# Fitting an antibody to a loop of an RND transporter

A glutamate in a loop of the target, an RND transporter from Burkholderiales, is met by both chains of an antibody Fv. Structures and binding effects here are model predictions, not experimental findings.

Target: MKKLLTALSATLLAAAAFAQAALPAVEGEVRKIDTDAKKITLEHGDIPNLEMTGMTMVFRVKDPELLSKVKPGDKVRFTADKVDGALTVLSIEPEPAS

Starting Fv: VH: EVQLQQSGPVLVKPGASVKISCKASGYTFTRFIIHWVRQSNGKSLEWIGRIDPYDGDTSYKHNFKDKASLTVDKSSSTAYMELHSLTSEDSAVYYCARDGLFYWGQGTTLTVSS VL: QAVVTQESALTTSPGETVTLTCRSSTGALTDGYSFNWVQEKPDHLFTGLIAGTSYRAPGVPARFSGSLIGDKAALTITGAQTEDEAIYFCALVNPDHIVFGGGTKLTVL

A model of the two together, with the target as the first chain:
């Protein structure tokens, strides 16, 4: 137990060095894109790292290339966090057709 | 453990102002909005306003815009609500709650009495 | 402005399943809102239970579950216990404001 918890703690410390890449992926659907404002509206599932329940919310996007990957109506998987106090999409990809 | 610890009960006269504190612990204070709520006789809850501790941005219910002033002190992880021009109708229990409403302070009883 | 409506009181018995409901006067949820459930126990002890349909606060017993049926939110207690006797508030929530329901007094006899 103690050695297992120590190993998990060491893994979490290493994961903290990569925390941005390790954020939980969230399923969503693109409702709206505002390229000029660098914003995207997502109907999204729960976002555990923000302690946020599923709803439809507006997110900032700092990298406008992320907006070129998607269009309204797309089902997506994305990550988000608060960056400079604002809800921000950090990665987004169209979800493969299932 | 997330905790919101409020200042103690207050007894004041009509016309006074009071400042209620809400000290947060167990999480990163600037990541969550703080809401303020009051519970009057008859057990109804009334939202007063909220503050974003990151930048101090505020929003108020219309009828509280001139009654309440919300501030934060990031260095002490403390949110404040100042209530102005108190009347007996302001007597209630006042709460801070973290956004999402999972975590609440223990309440601050305000009694406004002549 | 939205009005959030709840049953004023419900009575159940230990072991029974009870469902509390919550409705907004504006109908379907608007963007940026969720229904959240809060429990008030004696001496003004407030704790959150559920945000939205299934996001449960840490430590909330599994017997509490949420759902959304049309324009109504529901809180279901499966196998109610005597300690569940409390007032339950529903709130229509976004980061910029909150509208509370009038609360449901749940009696467990």
């Amino acid at each position: 137990m103690k050695k297992l918890l120590t190993a998990l703690s060491a893994t979490l410390l290493a994961a903290a060095a990569f925390a941005q890449a390790a954020l939980p992926a969230v399923e969503g659907e693109v409702r709206k894109i505002d390229t000029d404002a660098k914003k995207i509206t997502l109907e999204h599932g729960d976002i555990p790292n923000l302690e946020m329940t599923g709803m439809t919310m507006v997110f900032r996007v700092k990298d406008p290339e992320l907006l070129s990957k998607v269009k309204p109506g797309d089902k997506v998987r994305f990550t988000a966090d608060k960056v400079d106090g604002a809800l921000t999409v950090l990665s987004i990809e169209p979800e493969p057709a299932s | 453990e997330v905790q919101l610890q409020q200042s103690g009960p207050v007894l004041v006269k009509p016309g006074a102002s009071v400042k209620i504190s809400c000290k947060a612990s167990g999480y990163t204070f600037t990541r969550f909005i703080i809401h303020w709520v009051r519970q009057s006789n008859g057990k109804s809850l009334e939202w007063i306003g909220r503050i974003d501790p990151y930048d101090g941005d505020t929003s108020y219910k219309h009828n509280f815009k001139d009654k309440a002033s919300l501030t934060v002190d990031k260095s002490s992880s403390t949110a404040y609500m100042e209530l102005h021009s108190l009347t007996s109708e302001d007597s209630a229990v006042y709460y801070c709650a973290r956004d999402g409403l999972f975590y609440w302070g223990q309440g601050t009883t305000l009694t406004v009495s002549s | 402005q939205a009005v959030v409506t709840q049953e004023s009181a419900l009575t159940t018995s230990p072991g029974e399943t009870v469902t509390l409901t919550c409705r907004s006067s504006t109908g379907a949820l608007t963007d940026g809102y969720s229904f959240n459930w809060v429990q008030e126990k004696p001496d003004h002890l407030f704790t959150g239970l559920i945000a939205g349909t299934s996001y449960r606060a840490p430590g909330v017993p599994a017997r509490f579950s949420g759902s959304l049926i049309g324009d109504k939110a529901a809180l279901t207690i499966t196998g109610a216990q005597t300690e569940d006797e409390a007032i339950y508030f529903c709130a229509l929530v976004n980061p910029d404001h909150i509208v509370f329901g009038g609360g449901t007094k749940l009696t467990v006899l």

Numbering runs sequentially along each chain and follows no antibody scheme. The glutamate, target Glu51, forms a salt bridge with heavy Arg98 and lies against heavy Phe32 and light Tyr55. Each candidate is made from the baseline, the best design so far.

## Candidate 1

Do light D31W and G32Y favour or disfavour binding? They are predicted to disfavour it strongly. In the baseline's CDR-L1, Asp31 pairs with target Arg31, and Gly32 hydrogen-bonds backbone to backbone with target Thr56. The candidate cannot be placed reliably; its rings may crowd this close approach.

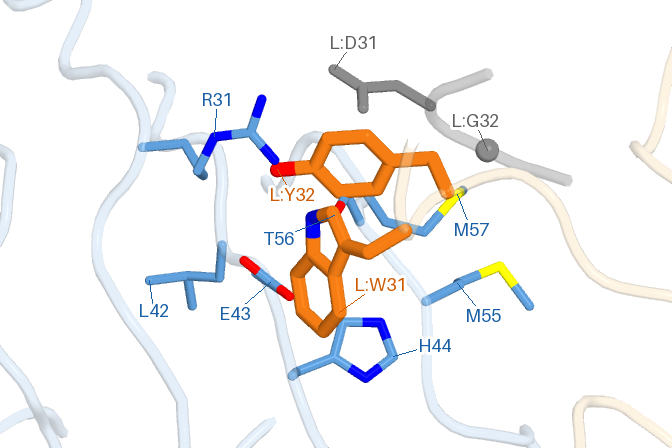
Light D31W and G32Y overlaid on the baseline pose near target Arg31 and Thr56, with old side chains gray, new ones orange and target residues blue. Dashes in these pictures mark polar contacts in a single prediction; the text follows the consensus of the predictions, so the two can differ.

## Candidate 2

Does the candidate with heavy Y54H and light D31E and Y55A hold on more tightly? Seemingly not; its predicted grip loosens greatly. Heavy Tyr54 rests against target Asp84 and Gly85, and light Tyr55 against target Asp46, Glu51 and Thr53. Light Glu31 keeps the charge, but alanine plausibly sacrifices that broad contact. The new pose is uncertain.

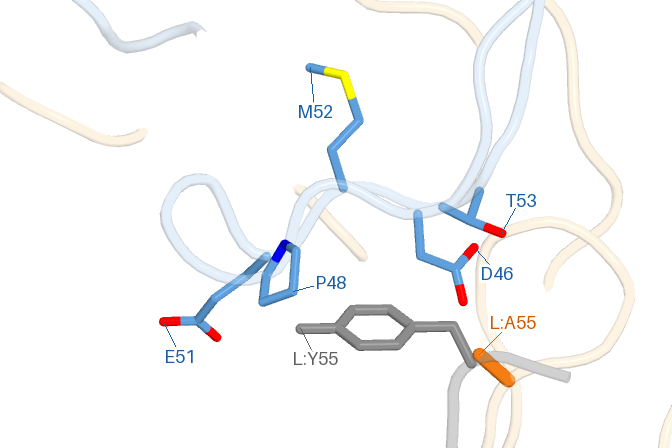
Light Y55A overlaid on the baseline pose near target Asp46, Glu51 and Thr53.

## Candidate 3

If the baseline acquires heavy I33A and light S34G, which way does predicted binding move? Upward, most likely. Heavy position 33 has no lasting contact before or after, and light position 34 only grazes the target loop.

Elsewhere, heavy Asp52 gains a salt bridge to target Lys82, heavy Phe102 meets target Glu51, and the light Phe35 backbone bonds to target Thr53. Heavy Arg31 and light Ala51 lose backbone hydrogen bonds, and light Asp31 leaves target Thr56. Smaller side chains may let the loops settle differently, though neither substitution can be credited alone. Both enter the baseline.

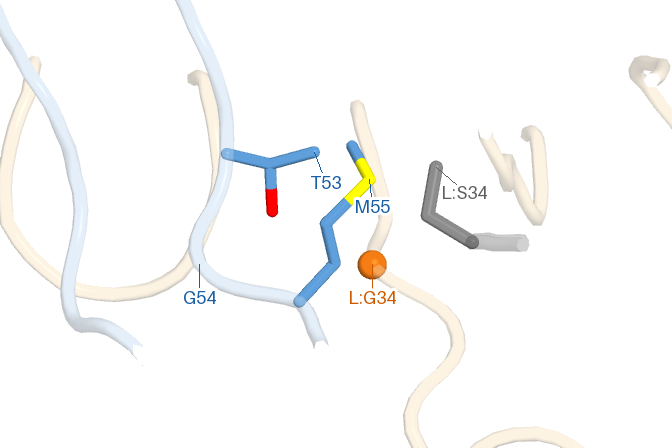
Light S34G beside target Thr53, Gly54 and Met55.

## Candidate 4

Is the binder improved by heavy Y54R and G100H with light G32V? It appears not; computed binding worsens sharply, leaving no dependable pose. Heavy Gly100 skims target Glu51 and light Gly32 bonds to target Thr56, so side chains may not fit there. Arginine also replaces the ring beside target Asp84.

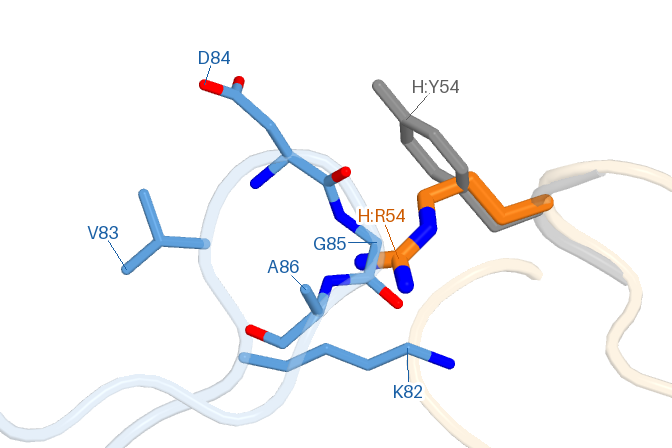
Heavy Y54R overlaid on the baseline pose near target Lys82, Asp84 and Gly85.

## Candidate 5

Is heavy Y54A with light Y33W an improvement or a regression? A large predicted regression. Alanine removes the ring lying against target Asp84 and Gly85, while tryptophan enlarges a residue that brushes target Gly54 and Met55. With the new pose unresolved, the cause is unclear.

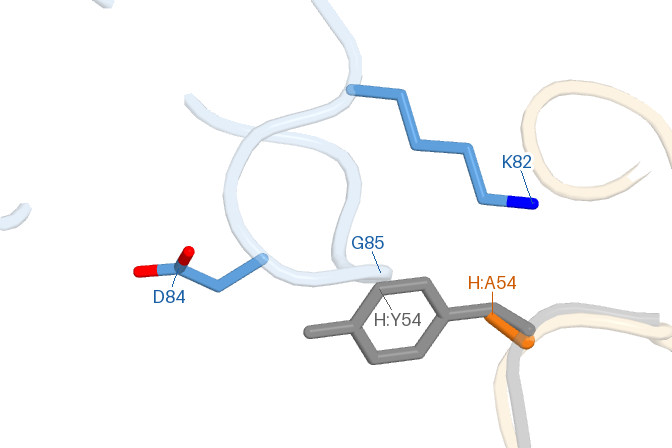
Heavy Y54A overlaid on the baseline pose near target Asp84 and Gly85.

## Candidate 6

Does the candidate with heavy F102R and light G32S bind worse than the baseline? Yes, it is predicted to be far worse. Arginine could in principle pair with target Glu51, where heavy Phe102 rests, but no trustworthy pose emerges. Serine may hinder the backbone bond to target Thr56.

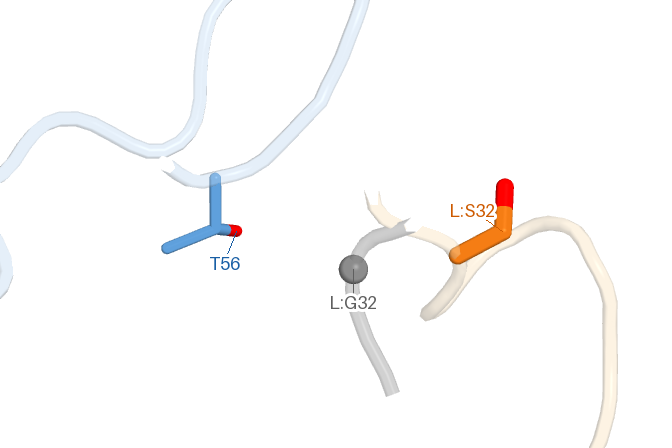
Light G32S overlaid on the baseline pose near target Thr56.

## Candidate 7

Do heavy T30K and light S54H and Y55W favour binding or disfavour it? They disfavour it heavily in the model, and the new contacts are unknown. The heavy Thr30 backbone bonds to target Lys82. Histidine removes the light Ser54 hydroxyl that suits target Asp46, and tryptophan may be too broad beside target Pro48.

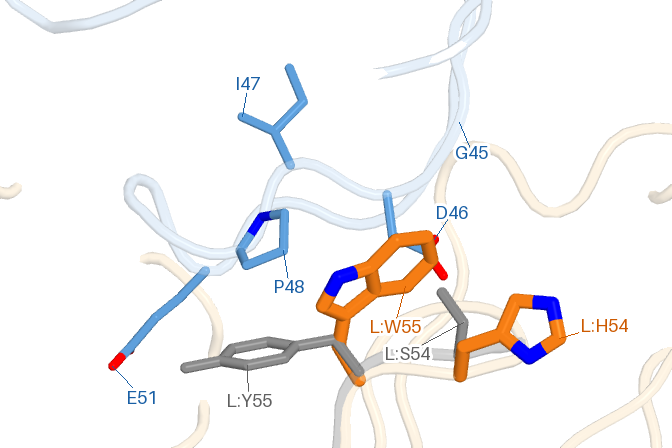
Light S54H and Y55W overlaid on the baseline pose near target Asp46, Pro48 and Glu51.

## Candidate 8

Do heavy F102Y and light G32S tighten the hold? Seemingly not; the modelled grip is much looser and the pose shifts. Heavy Tyr102 still meets target Glu51, but light Ser32 loses the bond to target Thr56, and light Ala51 leaves target Thr53. This suggests the glycine matters, without isolating it.

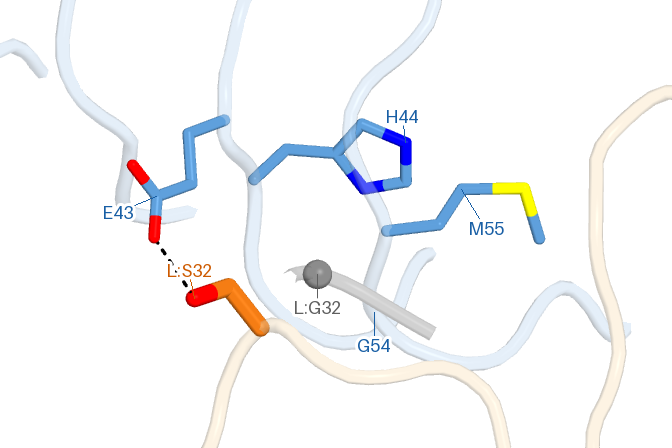
Light G32S near target Glu43 and Gly54, with the baseline overlaid on the new pose.

## Candidate 9

Where would light G52F and P95F send predicted binding? Steeply downward, most likely. The light Gly52 backbone bonds to target Thr53, and light Pro95 sits against target Met55. Phenylalanine often suits methionine, but these rings may lack room; the candidate finds no clear placement.

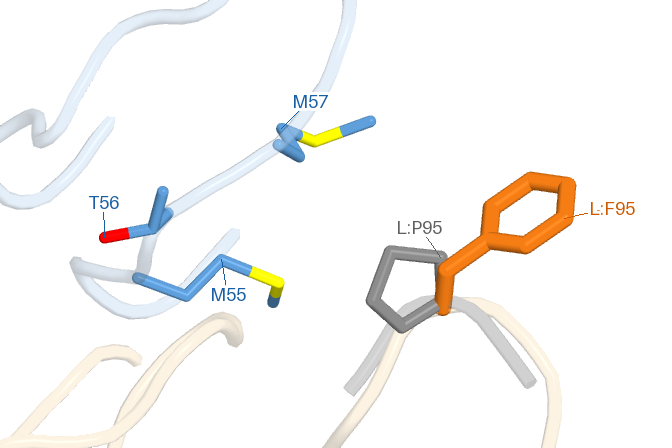
Light P95F overlaid on the baseline pose near target Met55 and Met57.

## Candidate 10

Do heavy R31N and G100R with light G32H improve the binder? Apparently not; expected binding is far weaker and the pose doubtful. Asparagine cannot keep heavy Arg31's salt bridge to target Asp81, and bulky residues replace the glycines beside target Glu51 and Thr56.

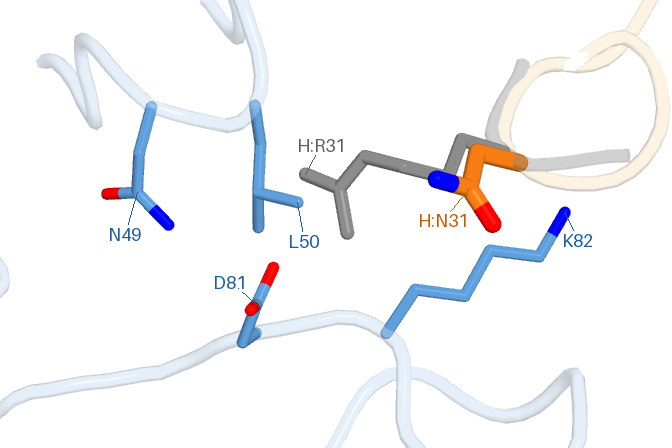
Heavy R31N overlaid on the baseline pose near target Asn49 and Asp81.

## Candidate 11

Are heavy Y54F and light A51I and G52T a step forward or back? A long step back in predicted binding, without a settled pose. Phenylalanine keeps the heavy-chain ring. Light Ala51 and Gly52 both contact target Thr53, where branched side chains may push the loop away.

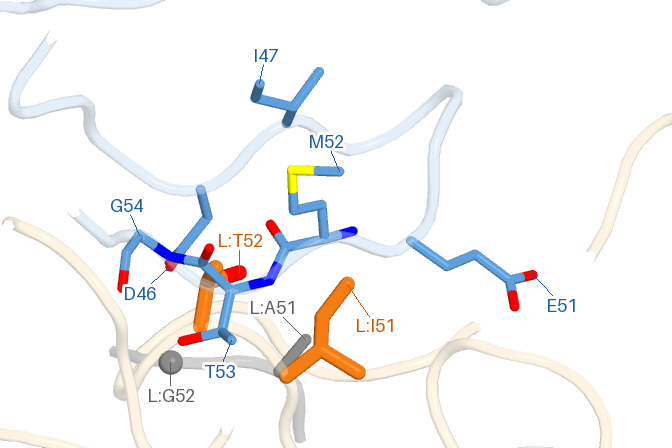
Light A51I and G52T overlaid on the baseline pose near target Met52 and Thr53.

## Candidate 12

Is binding worse with light G34Q, S54T and Y55F? Yes, much worse by prediction, and the placement is unreliable. Glutamine adds bulk beside target Thr53 to Met55. The milder substitutions could disturb hydrogen bonding to target Asp46 and the fit against target Pro48 and Glu51.

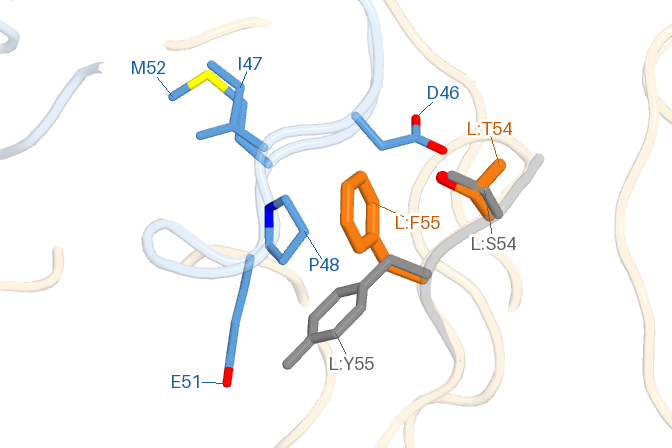
Light S54T and Y55F overlaid on the baseline pose near target Asp46, Pro48 and Glu51.

## Candidate 13

Is binding favoured by heavy D52G with light Y33N and P95Y? The model strongly disfavours it and offers no firm pose. Glycine removes the charge paired with target Lys82. Both light substitutions reshape the surface facing target Met55, possibly spoiling its hydrophobic fit.

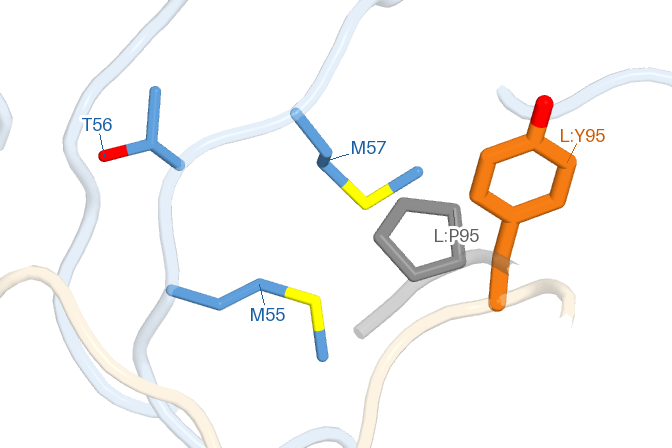
Light P95Y overlaid on the baseline pose near target Met55 and Met57.

## Candidate 14

Does the Fv hold more tightly with heavy F102L and light G32P and V93Y? Seemingly not; its computed grip slackens greatly, and its position is uncertain. Leucine removes the ring at target Glu51, proline constrains the backbone facing target Thr56, and tyrosine may crowd target Thr53 and Met55.

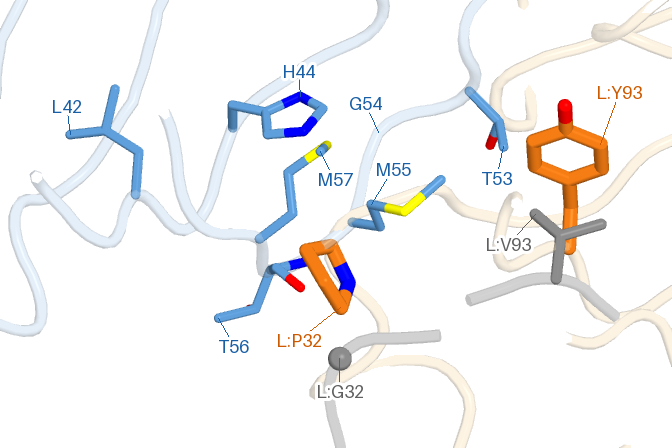
Light G32P and V93Y overlaid on the baseline pose near target Thr53, Met55 and Thr56.

## Candidate 15

With light Y33K, F35Y and Y55K, which way would binding move? Far downward, the model predicts, with a different pose. Light Lys33 pairs with target Glu29 but sits near the like charge of target Lys75. Light Tyr35 loses the bond to target Thr53, and light Lys55 meets target Gly54 instead of Pro48 and Glu51. The new salt bridge apparently cannot compensate.

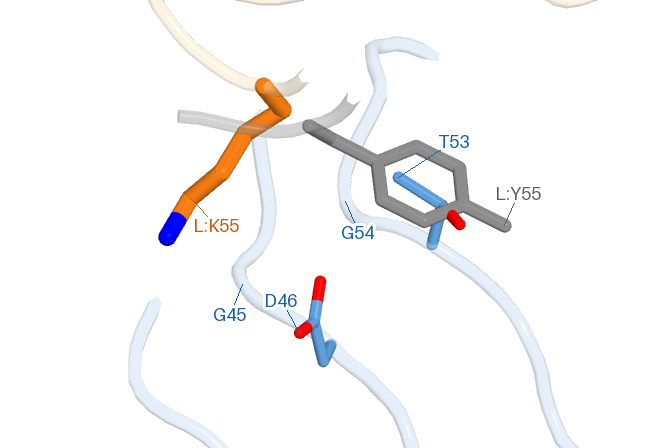
Light Y55K near target Asp46 and Gly54, with the baseline overlaid on the new pose.

## Candidate 16

Is the binder improved by heavy Y54A with light D31T and Y33W? It appears so; predicted binding strengthens, and all three enter the baseline. Heavy Ala54 keeps contact with target Gly85 but not Asp84, and light Trp33 still only brushes target Gly54 and Met55.

Light D31T alone separates this from candidate 5, so it makes the difference in this combination. The contacts do not explain why: neither the baseline's Asp31 nor the new Thr31 steadily touches the target.

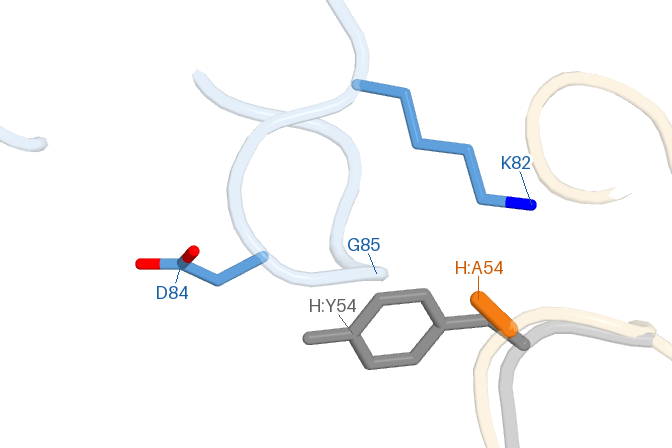
Heavy Y54A beside target Lys82, Asp84 and Gly85.

## Candidate 17

Are light F35E, G52N and T53K an improvement or a regression? A large computed regression. The original residues bond through their backbones to target Thr53 and Asp46. In a different pose, all three replacements gather at target Glu43: light Lys53 pairs with it and Asn52 rests against it, while Glu35 probably repels it.

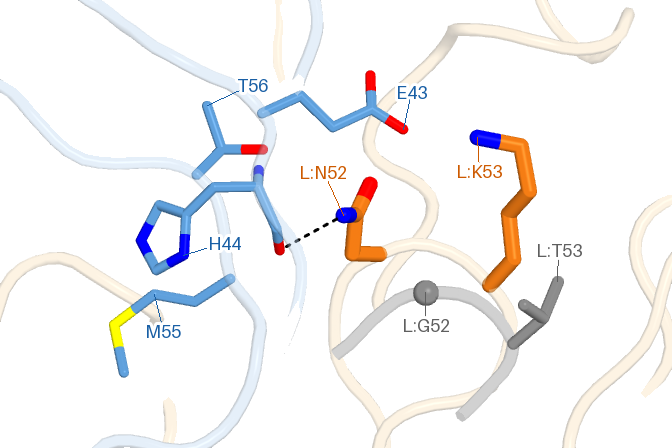
Light G52N and T53K near target Glu43, His44 and Met55, with the baseline overlaid on the new pose.

## What does this target want from a binder?

The best design is candidate 16, carrying heavy I33A and Y54A and light D31T, Y33W and S34G. It is predicted to bind far better than the start, with moderate confidence in its interface.

Final Fv: VH: EVQLQQSGPVLVKPGASVKISCKASGYTFTRFAIHWVRQSNGKSLEWIGRIDPADGDTSYKHNFKDKASLTVDKSSSTAYMELHSLTSEDSAVYYCARDGLFYWGQGTTLTVSS VL: QAVVTQESALTTSPGETVTLTCRSSTGALTTGWGFNWVQEKPDHLFTGLIAGTSYRAPGVPARFSGSLIGDKAALTITGAQTEDEAIYFCALVNPDHIVFGGGTKLTVL

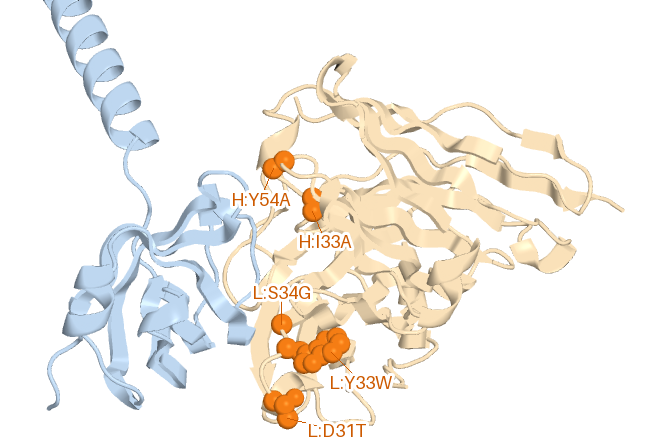
The final complex, with the target pale blue, the binder pale orange and side chains changed from the start as orange spheres.

The predictions favour a positive charge and aromatic rings around target Glu51, supplied by heavy Arg98, Phe32 and Phe102 and light Tyr55. Complementary charges join heavy Arg31 to target Asp81 and heavy Asp52 to target Lys82. Light Ser54 offers target Asp46 a hydroxyl, and light Pro95 gives target Met55 and Met57 a compact hydrophobic partner.

Much of the rest is backbone hydrogen bonding: light Gly32 to target Thr56, light Phe35 and Gly52 to target Thr53, and light Thr53 and Ser54 to target Asp46. The favoured designs stay small at light positions 32, 34, 51 and 52, while heavy position 54 can do without its ring in a suitable combination.

The predictions argue against adding bulk at the interface glycines, replacing light Tyr55 or heavy Phe102, and removing the heavy chain's salt bridges. Because those substitutions always come in groups, each caution is an inference from combinations.